# Nanobody design against a DUF1934 domain-containing protein from Erysipelotrichaceae

Target sequence: MTPMKVHVKLIQQDLLAKETRIIADTDALLKENRLSYFEGNQYRHDISFLEDEIVLQRRGDFSSLTRISHLGNGTSEVSSPYGVMKLDVQLCDYRQEAGRWMVEYKVMDGTDAASHLRLIWEIVYPA

Starting nanobody, numbered sequentially: QVQLQESGGGLVQAGGSLRLSCKASGIIKMRGKTTWYRQAPGKERELVALIHMFGPTETVDSVKGRFTISRDNVQNTVYLEMNNLKPEDTAVYYCNAYNVLTGADYWGQGTQVTVSS

A model of the two together, with the target as the first chain:
């Protein structure tokens, strides 16, 4: 299956900070269940909603790989030239609909959430 | 909602020392890159020092050997130790923290440092 050019708007809702940010609003490539795009000039995103898990990859100055089982457990690995930090992740909710992908999860620091995010991809297909 | 709070500024004689502190409100962890900037009257804001996610630091040449940035994970605070202060160090000092988990940049309101001759 050849990649399809789509438009993506990634909305991040930070539920701890009570802030909403548009992370990307740009052209993207969609191939099967993998969505690829750039956040500005700095970060490449590769997002996959797979049968058994959700994979969120962001590469740049800081890189992260977040893998979340549909059973609710996961990890987030954040790396830089100076080291790697690996944190536990807890899935809260997810949904994959035509034109809209969503995942909500917590990244844990011990017993407390270090982040609680809801990510929403609004995807517009070519006419 | 999330604000960084700088403290430790004030008036000091040339040759003196100050330690600035930067702390996020609430339970937000100061684990990512944290940068101190300063802005003197009539000047553009300039980078002073930064500390990376795992502890490596960088300082600009004008303050090298005089300023030291550090992180205390227990206190959840980033410090800027300023020694041998000079009148040209007079500025409002701002803290910026990058949240590595969310990609957000947070800023503080600034703290005044005044170095008298």
């Amino acid at each position: 299956m050849t990649p399809m050019k789509v438009h993506v708007k990634l909305i991040q809702q930070d539920l701890l900070a009570k802030e909403t940010r548009i992370i990307a609003d740009t052209d993207a490539l969609l191939k099967e269940n993998r969505l690829s795009y750039f956040e500005g000039n700095q970060y490449r995103h590769d997002i996959s909603f797979l049968e058994d898990e959700i994979v969120l990859q962001r590469r740049g100055d800081f890189s992260s790989l977040t893998r979340i089982s549909h059973l609710g457990n996961g990890t987030s690995e954040v790396s830089s030239p100076y080291g790697v930090m690996k944190l536990d992740v807890q899935l809260c909710d997810y949904r994959q609909e035509a034109g809209r992908w969503m995942v909500e999860y917590k990244v844990m620091d011990g017993t407390d959430a270090a982040s609680h995010l809801r990510l929403i991809w609004e995807i517009v297909y070519p006419a | 909602q999330v604000q960084l709070q700088e403290s430790g500024g004030g008036l000091v004689q040339a040759g003196g020392s100050l330690r600035l502190s930067c702390k996020a409100s609430g339970i937000i962890k100061m684990r990512g890159k944290t940068t101190w900037y300063r802005q003197a009257p009539g000047k553009e804001r300039e980078l002073v020092a930064l500390i990376h996610m795992f502890g490596p630091t960088e300082t600009v040449d004008s303050v090298k050997g005089r300023f030291t940035i550090s992180r205390d994970n227990v206190q959840n605070t980033v410090y800027l130790e300023m020694n041998n202060l000079k009148p040209e160090d007079t500025a409002v000092y701002y803290c910026n923290a990058y949240n590595v988990l969310t990609g957000a940049d947070y800023w503080g309101q600034g703290t005044q440092v005044t170095v008298s001759s």

All structures and binding effects described here are computed predictions that only experiments could confirm.

## Trial 1: G103Q

G103Q in CDR3 weakened predicted binding. Glycine had only grazed target R21, whereas glutamine hydrogen-bonded to target S76. However, binder T102 and Y106 lost hydrogen bonds to target R21 and E19, and binder L101 left target S115. The longer side chain may have displaced the loop, and it was discarded.

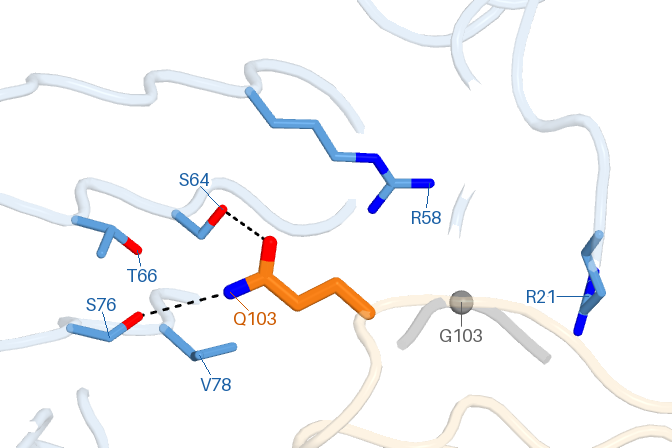
G103Q near target R21, R58 and S76, with the old side chain gray, the new one orange and target residues blue. Each close-up shows one of several predicted models, with close polar atoms joined by dashes; the text follows the consensus of the predictions, so the two can differ.

## Trial 2: V100F

With V100F in CDR3, predicted binding was essentially unchanged. Phenylalanine kept valine's contact with target F62 and reached target V78, while binder K29 gained a salt bridge to target D112. Binder Y98 lost its contact with F62, possibly offsetting these gains. Valine was retained.

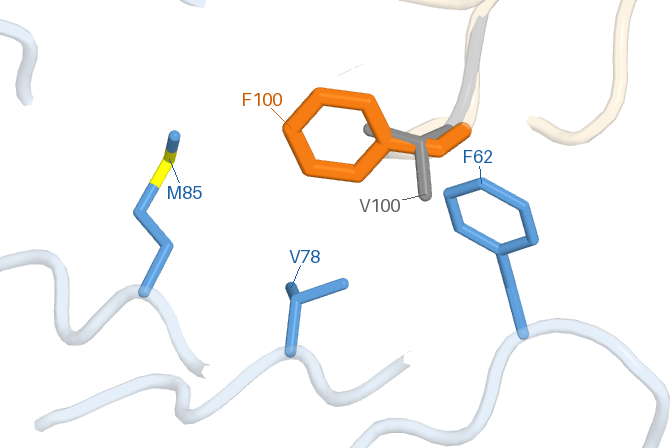
V100F beside target F62, V78 and M85.

## Trial 3: I28S

The CDR1 mutation I28S strengthened predicted binding. Neither residue touched the target consistently, so the effect was probably indirect, perhaps through the shape of the loop. Binder K33 now lay against target F62 and binder Y98 hydrogen-bonded to target Y43, although framework V2 left target A17. This became the best design so far.

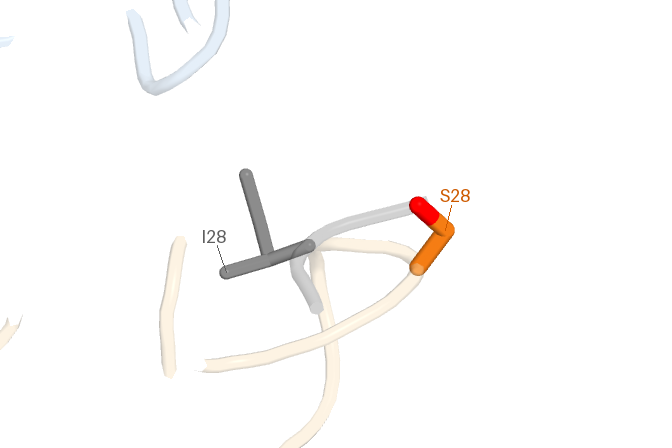
I28S, with no target residue close enough to be drawn.

## Trial 4: L101F

L101F in CDR3 had a strongly negative predicted effect. Like leucine, phenylalanine sat against the largely nonpolar patch of target L87, V107, A114 and S115, but binder G103 lost its backbone hydrogen bond to target R21. The contacts hardly explain so large a penalty, though a rigid ring may fit this patch poorly. Leucine stayed.

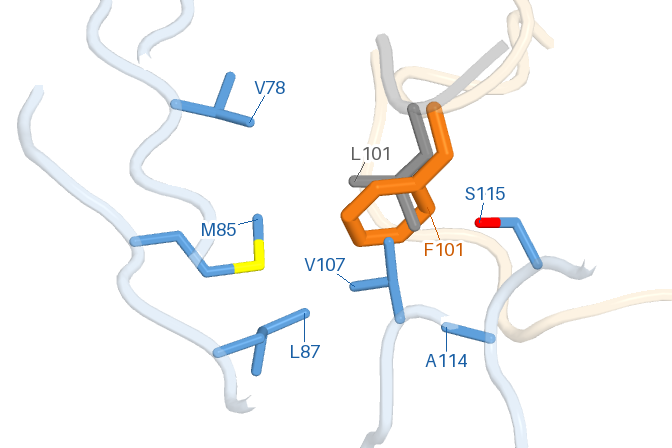
L101F among target L87, V107, A114 and S115.

## Trial 5: R31L + V100F + L101F

Predicted binding was much weaker with R31L + V100F + L101F, and the set was dropped. In CDR1, leucine touched target A114 but gave up arginine's salt bridge to target D109 and contact with M85. Binder F100 kept valine's partners, while F101 shifted from target A114 and S115 toward S76 and V78. L101F had been costly alone, so the lost salt bridge need not have been responsible.

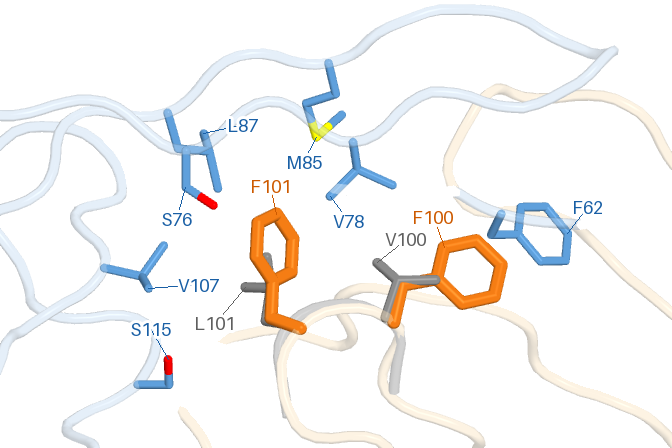
L101F and V100F near target F62, S76, V78, L87 and V107.

## Trial 6: I27V + H52L + L101F

I27V + H52L + L101F also weakened predicted binding. In CDR1, V27 lost isoleucine's marginal contact with target A114. In CDR2, L52 added target F62 to histidine's contact with Y82, but binder M53 and F54 lost their respective contacts with those rings. Binder F101 again left target A114 and S115, consistent with a poor fit. None was kept.

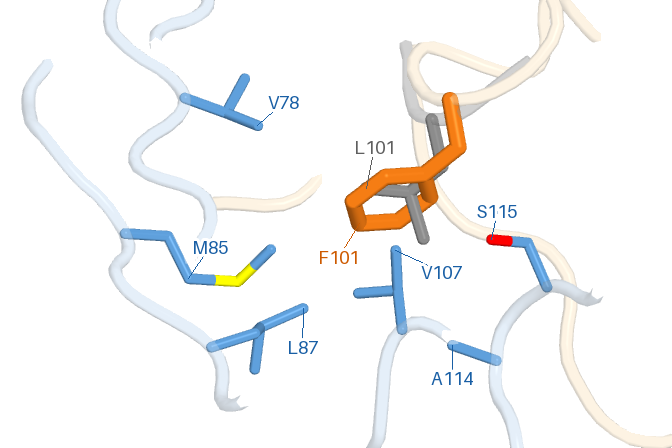
L101F near target V78, L87, V107 and A114.

## Trial 7: L101M

The predicted effect of L101M was negative. Of leucine's partners, methionine held only target L87, and a new contact between binder I27 and target L16 evidently did not compensate. Together with L101F, this suggested that leucine's branched shape mattered as well as its hydrophobicity, and leucine remained.

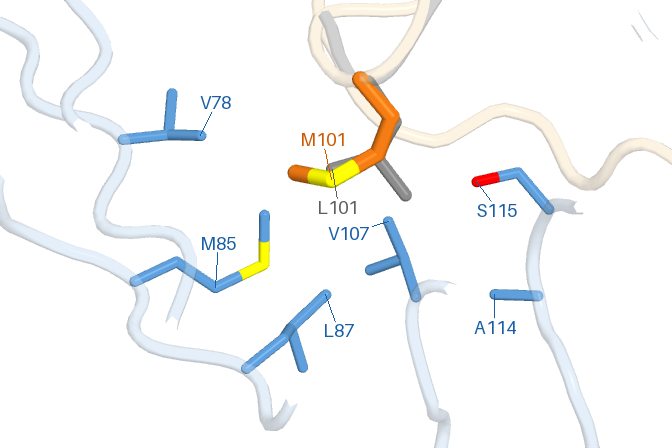
L101M near target L87, V107, A114 and S115.

## Trial 8: F54S

F54S in CDR2 made predicted binding much weaker. Phenylalanine had covered target Y82, G83, V84 and M85, whereas serine offered only a hydrogen bond to the Y82 backbone. Binder M53 also left target F62. A small polar group apparently could not replace a broad nonpolar surface, and phenylalanine was retained.

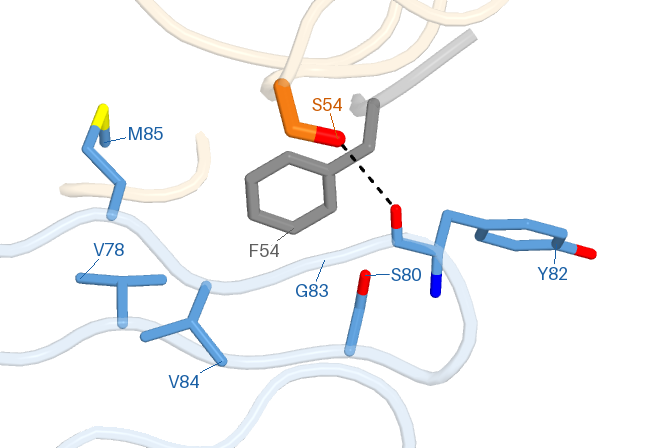
F54S beside target Y82, G83, V84 and M85.

## Trial 9: R31M + H52V + Y98W

R31M + H52V + Y98W left predicted binding about the same and was not adopted. Binder M31 lost the salt bridge to target D109, and V52 exchanged target Y82 for F62. In CDR3, W98 rested against target Y43 and F62 without tyrosine's hydrogen bonds to Y43 and R58. New contacts, including a backbone hydrogen bond from binder V100 to R58, may have balanced the losses.

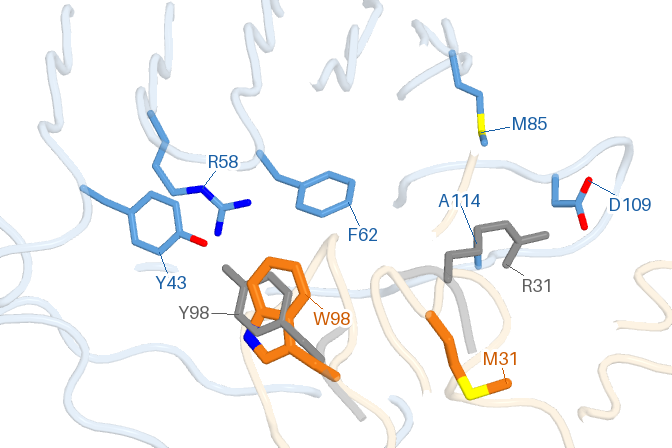
Y98W and R31M with target Y43, R58, F62, M85 and D109.

## Trial 10: I27V + L101M + G103P

The predicted effect of I27V + L101M + G103P was roughly neutral. Binder V27 made no lasting contact, while M101 touched target L87 and A114 and formed a backbone hydrogen bond with S115. Binder P103 bonded through its backbone to target Q12, whereas glycine had bonded to R21. Since L101M alone was unfavorable, the accompanying mutations apparently compensated, perhaps by reshaping CDR3. The best design so far was unchanged.

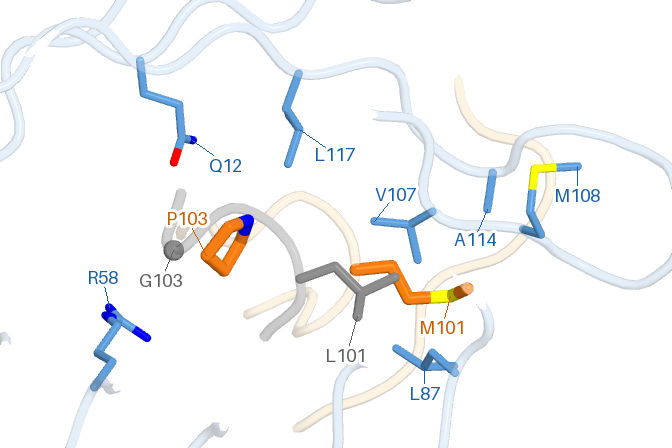
L101M and G103P near target Q12, L87, V107 and A114.

## Trial 11: I27L + F54Y + Y98R

Predicted binding weakened with I27L + F54Y + Y98R. Binder L27 had no steady partner, and Y54 preserved phenylalanine's contacts. Binder R98 kept the hydrogen bond to target Y43 and gained a salt bridge to D61, but lost F62 and R58. Replacing a ring with a positive charge near target R58 may have been costly, although no mutation was isolated. The set was discarded.

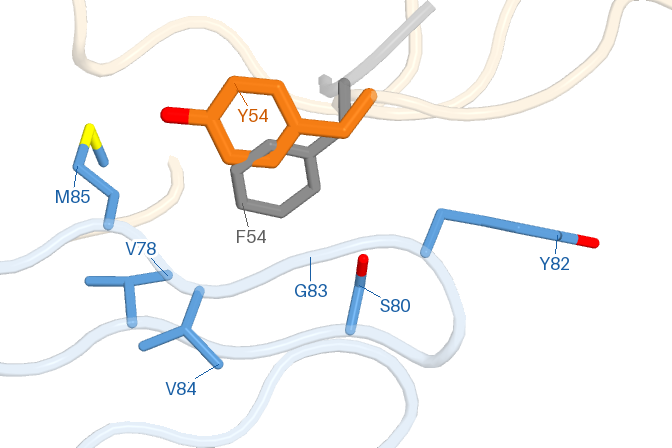
F54Y beside target Y82, G83, V84 and M85.

## Trial 12: M53L + P56V + A104R

M53L + P56V + A104R had a positive predicted effect and gave the new best design so far. In CDR2, L53 kept methionine's contacts with target F62 and M85, and V56 kept proline's with Y82. In CDR3, R104 lay against target R21 as alanine had, adding a salt bridge to target E19. That attraction may have outweighed repulsion from R21, but the CDR2 mutations could also have contributed.

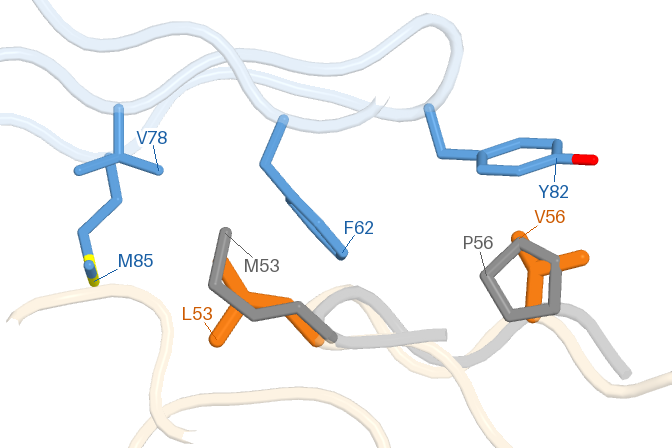
M53L and P56V near target F62, Y82 and M85.

## Trial 13: L101N + T102L + Y106F

The CDR3 combination L101N + T102L + Y106F made predicted binding far weaker and was rejected. The nanobody could not be placed reliably, leaving its new contacts unknown. Asparagine made position 101 polar, and phenylalanine removed the hydroxyl that probably bonded to target E19. Leucine might also have disturbed the backbone hydrogen bonds from position 102 to target Q12 and R21.

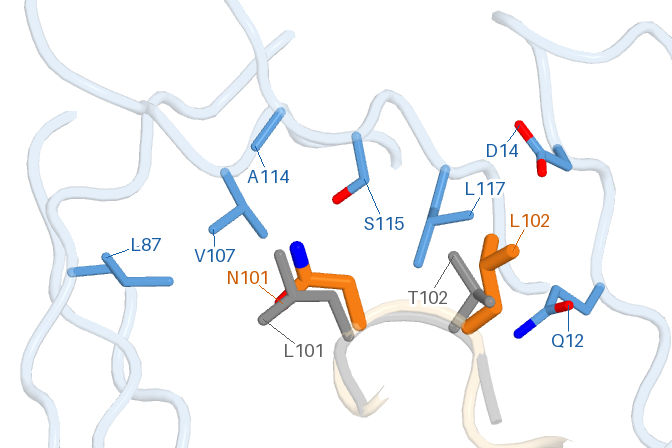
L101N and T102L with target Q12, L87, V107, S115 and L117.

## Trial 14: K33Y + H52Y + E58I

For K33Y + H52Y + E58I, the predicted effect was strongly negative. Y33 in CDR1 kept lysine's contact with target F62, and I58 in CDR2 touched target Y82 more than glutamate had. However, binder Y52 left Y82 and only brushed target M85, while binder L53 and F54 lost F62 and Y82, respectively. The added rings may have crowded this region, and none of these mutations was kept.

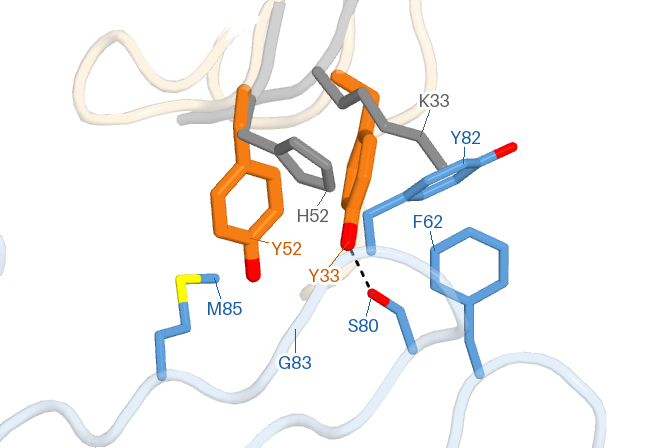
H52Y and K33Y near target F62, Y82 and M85, with the old binder laid onto the new pose.

## Trial 15: R31Y + Y98F + G103T

R31Y + Y98F + G103T strengthened predicted binding and was adopted. Binder Y31 replaced the salt bridge to target D109 with a hydrogen bond and touched M85 and A114. Binder F98 gave up tyrosine's hydrogen bonds but lay against target Y43 and F62, while binder V100 gained a backbone bond to target R58.

Binder T103 kept the backbone bond to target R21, contacted R58 and hydrogen-bonded to E39. Its short polar side chain may have fitted where glutamine had not, although the gain could not be assigned to one mutation. Binder L101 lost target L87 and V107.

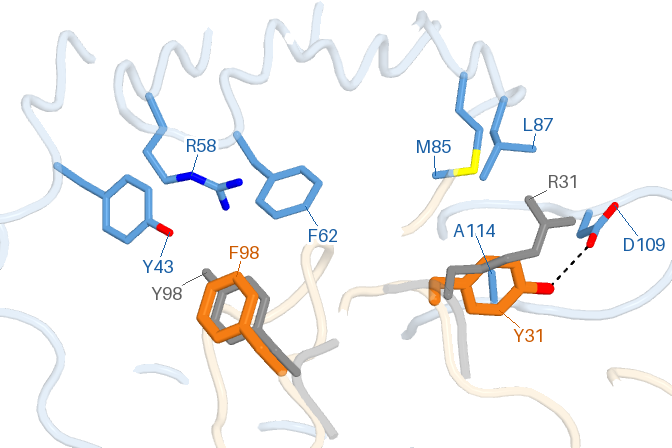
R31Y and Y98F with target Y43, F62, M85, D109 and A114.

## The final design

The best design overall carried I28S + R31Y + M53L + P56V + Y98F + G103T + A104R. Its predicted binding was much stronger than at the start, and its interface was modelled with confidence.

Final sequence: QVQLQESGGGLVQAGGSLRLSCKASGISKMYGKTTWYRQAPGKERELVALIHLFGVTETVDSVKGRFTISRDNVQNTVYLEMNNLKPEDTAVYYCNAFNVLTTRDYWGQGTQVTVSS

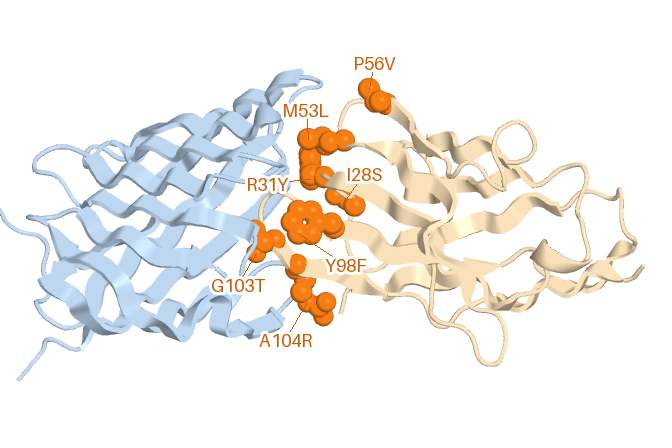
The final complex, with the target pale blue, the binder pale orange and side chains that differ from the start as orange spheres.

## What the predictions favor

Around target F62 and Y82 to M85, the predictions favored nonpolar coverage: phenylalanine at binder position 54, supported by aliphatic residues at 53 and 56 and an aromatic ring at 98. Binder position 101 did best with leucine, beside target A114 and S115. Position 100 accepted valine or phenylalanine.

The charged part of the target was met by CDR3 backbone hydrogen bonds to Q12, R21 and R58, with binder T103 reaching target E39 and binder R104 and Y106 engaging target E19. In CDR1, tyrosine at 31 and lysine at 29 paired with target D109, and serine was preferred to isoleucine at 28 without direct contact. The support for Y31, L53, V56, F98, T103 and R104 came only from combined mutations.

The predictions argued against serine at binder position 54, glutamine at 103, and phenylalanine or an uncompensated methionine at 101. They also disfavored the combinations that put tyrosines at 33 and 52, arginine at 98 or asparagine at 101.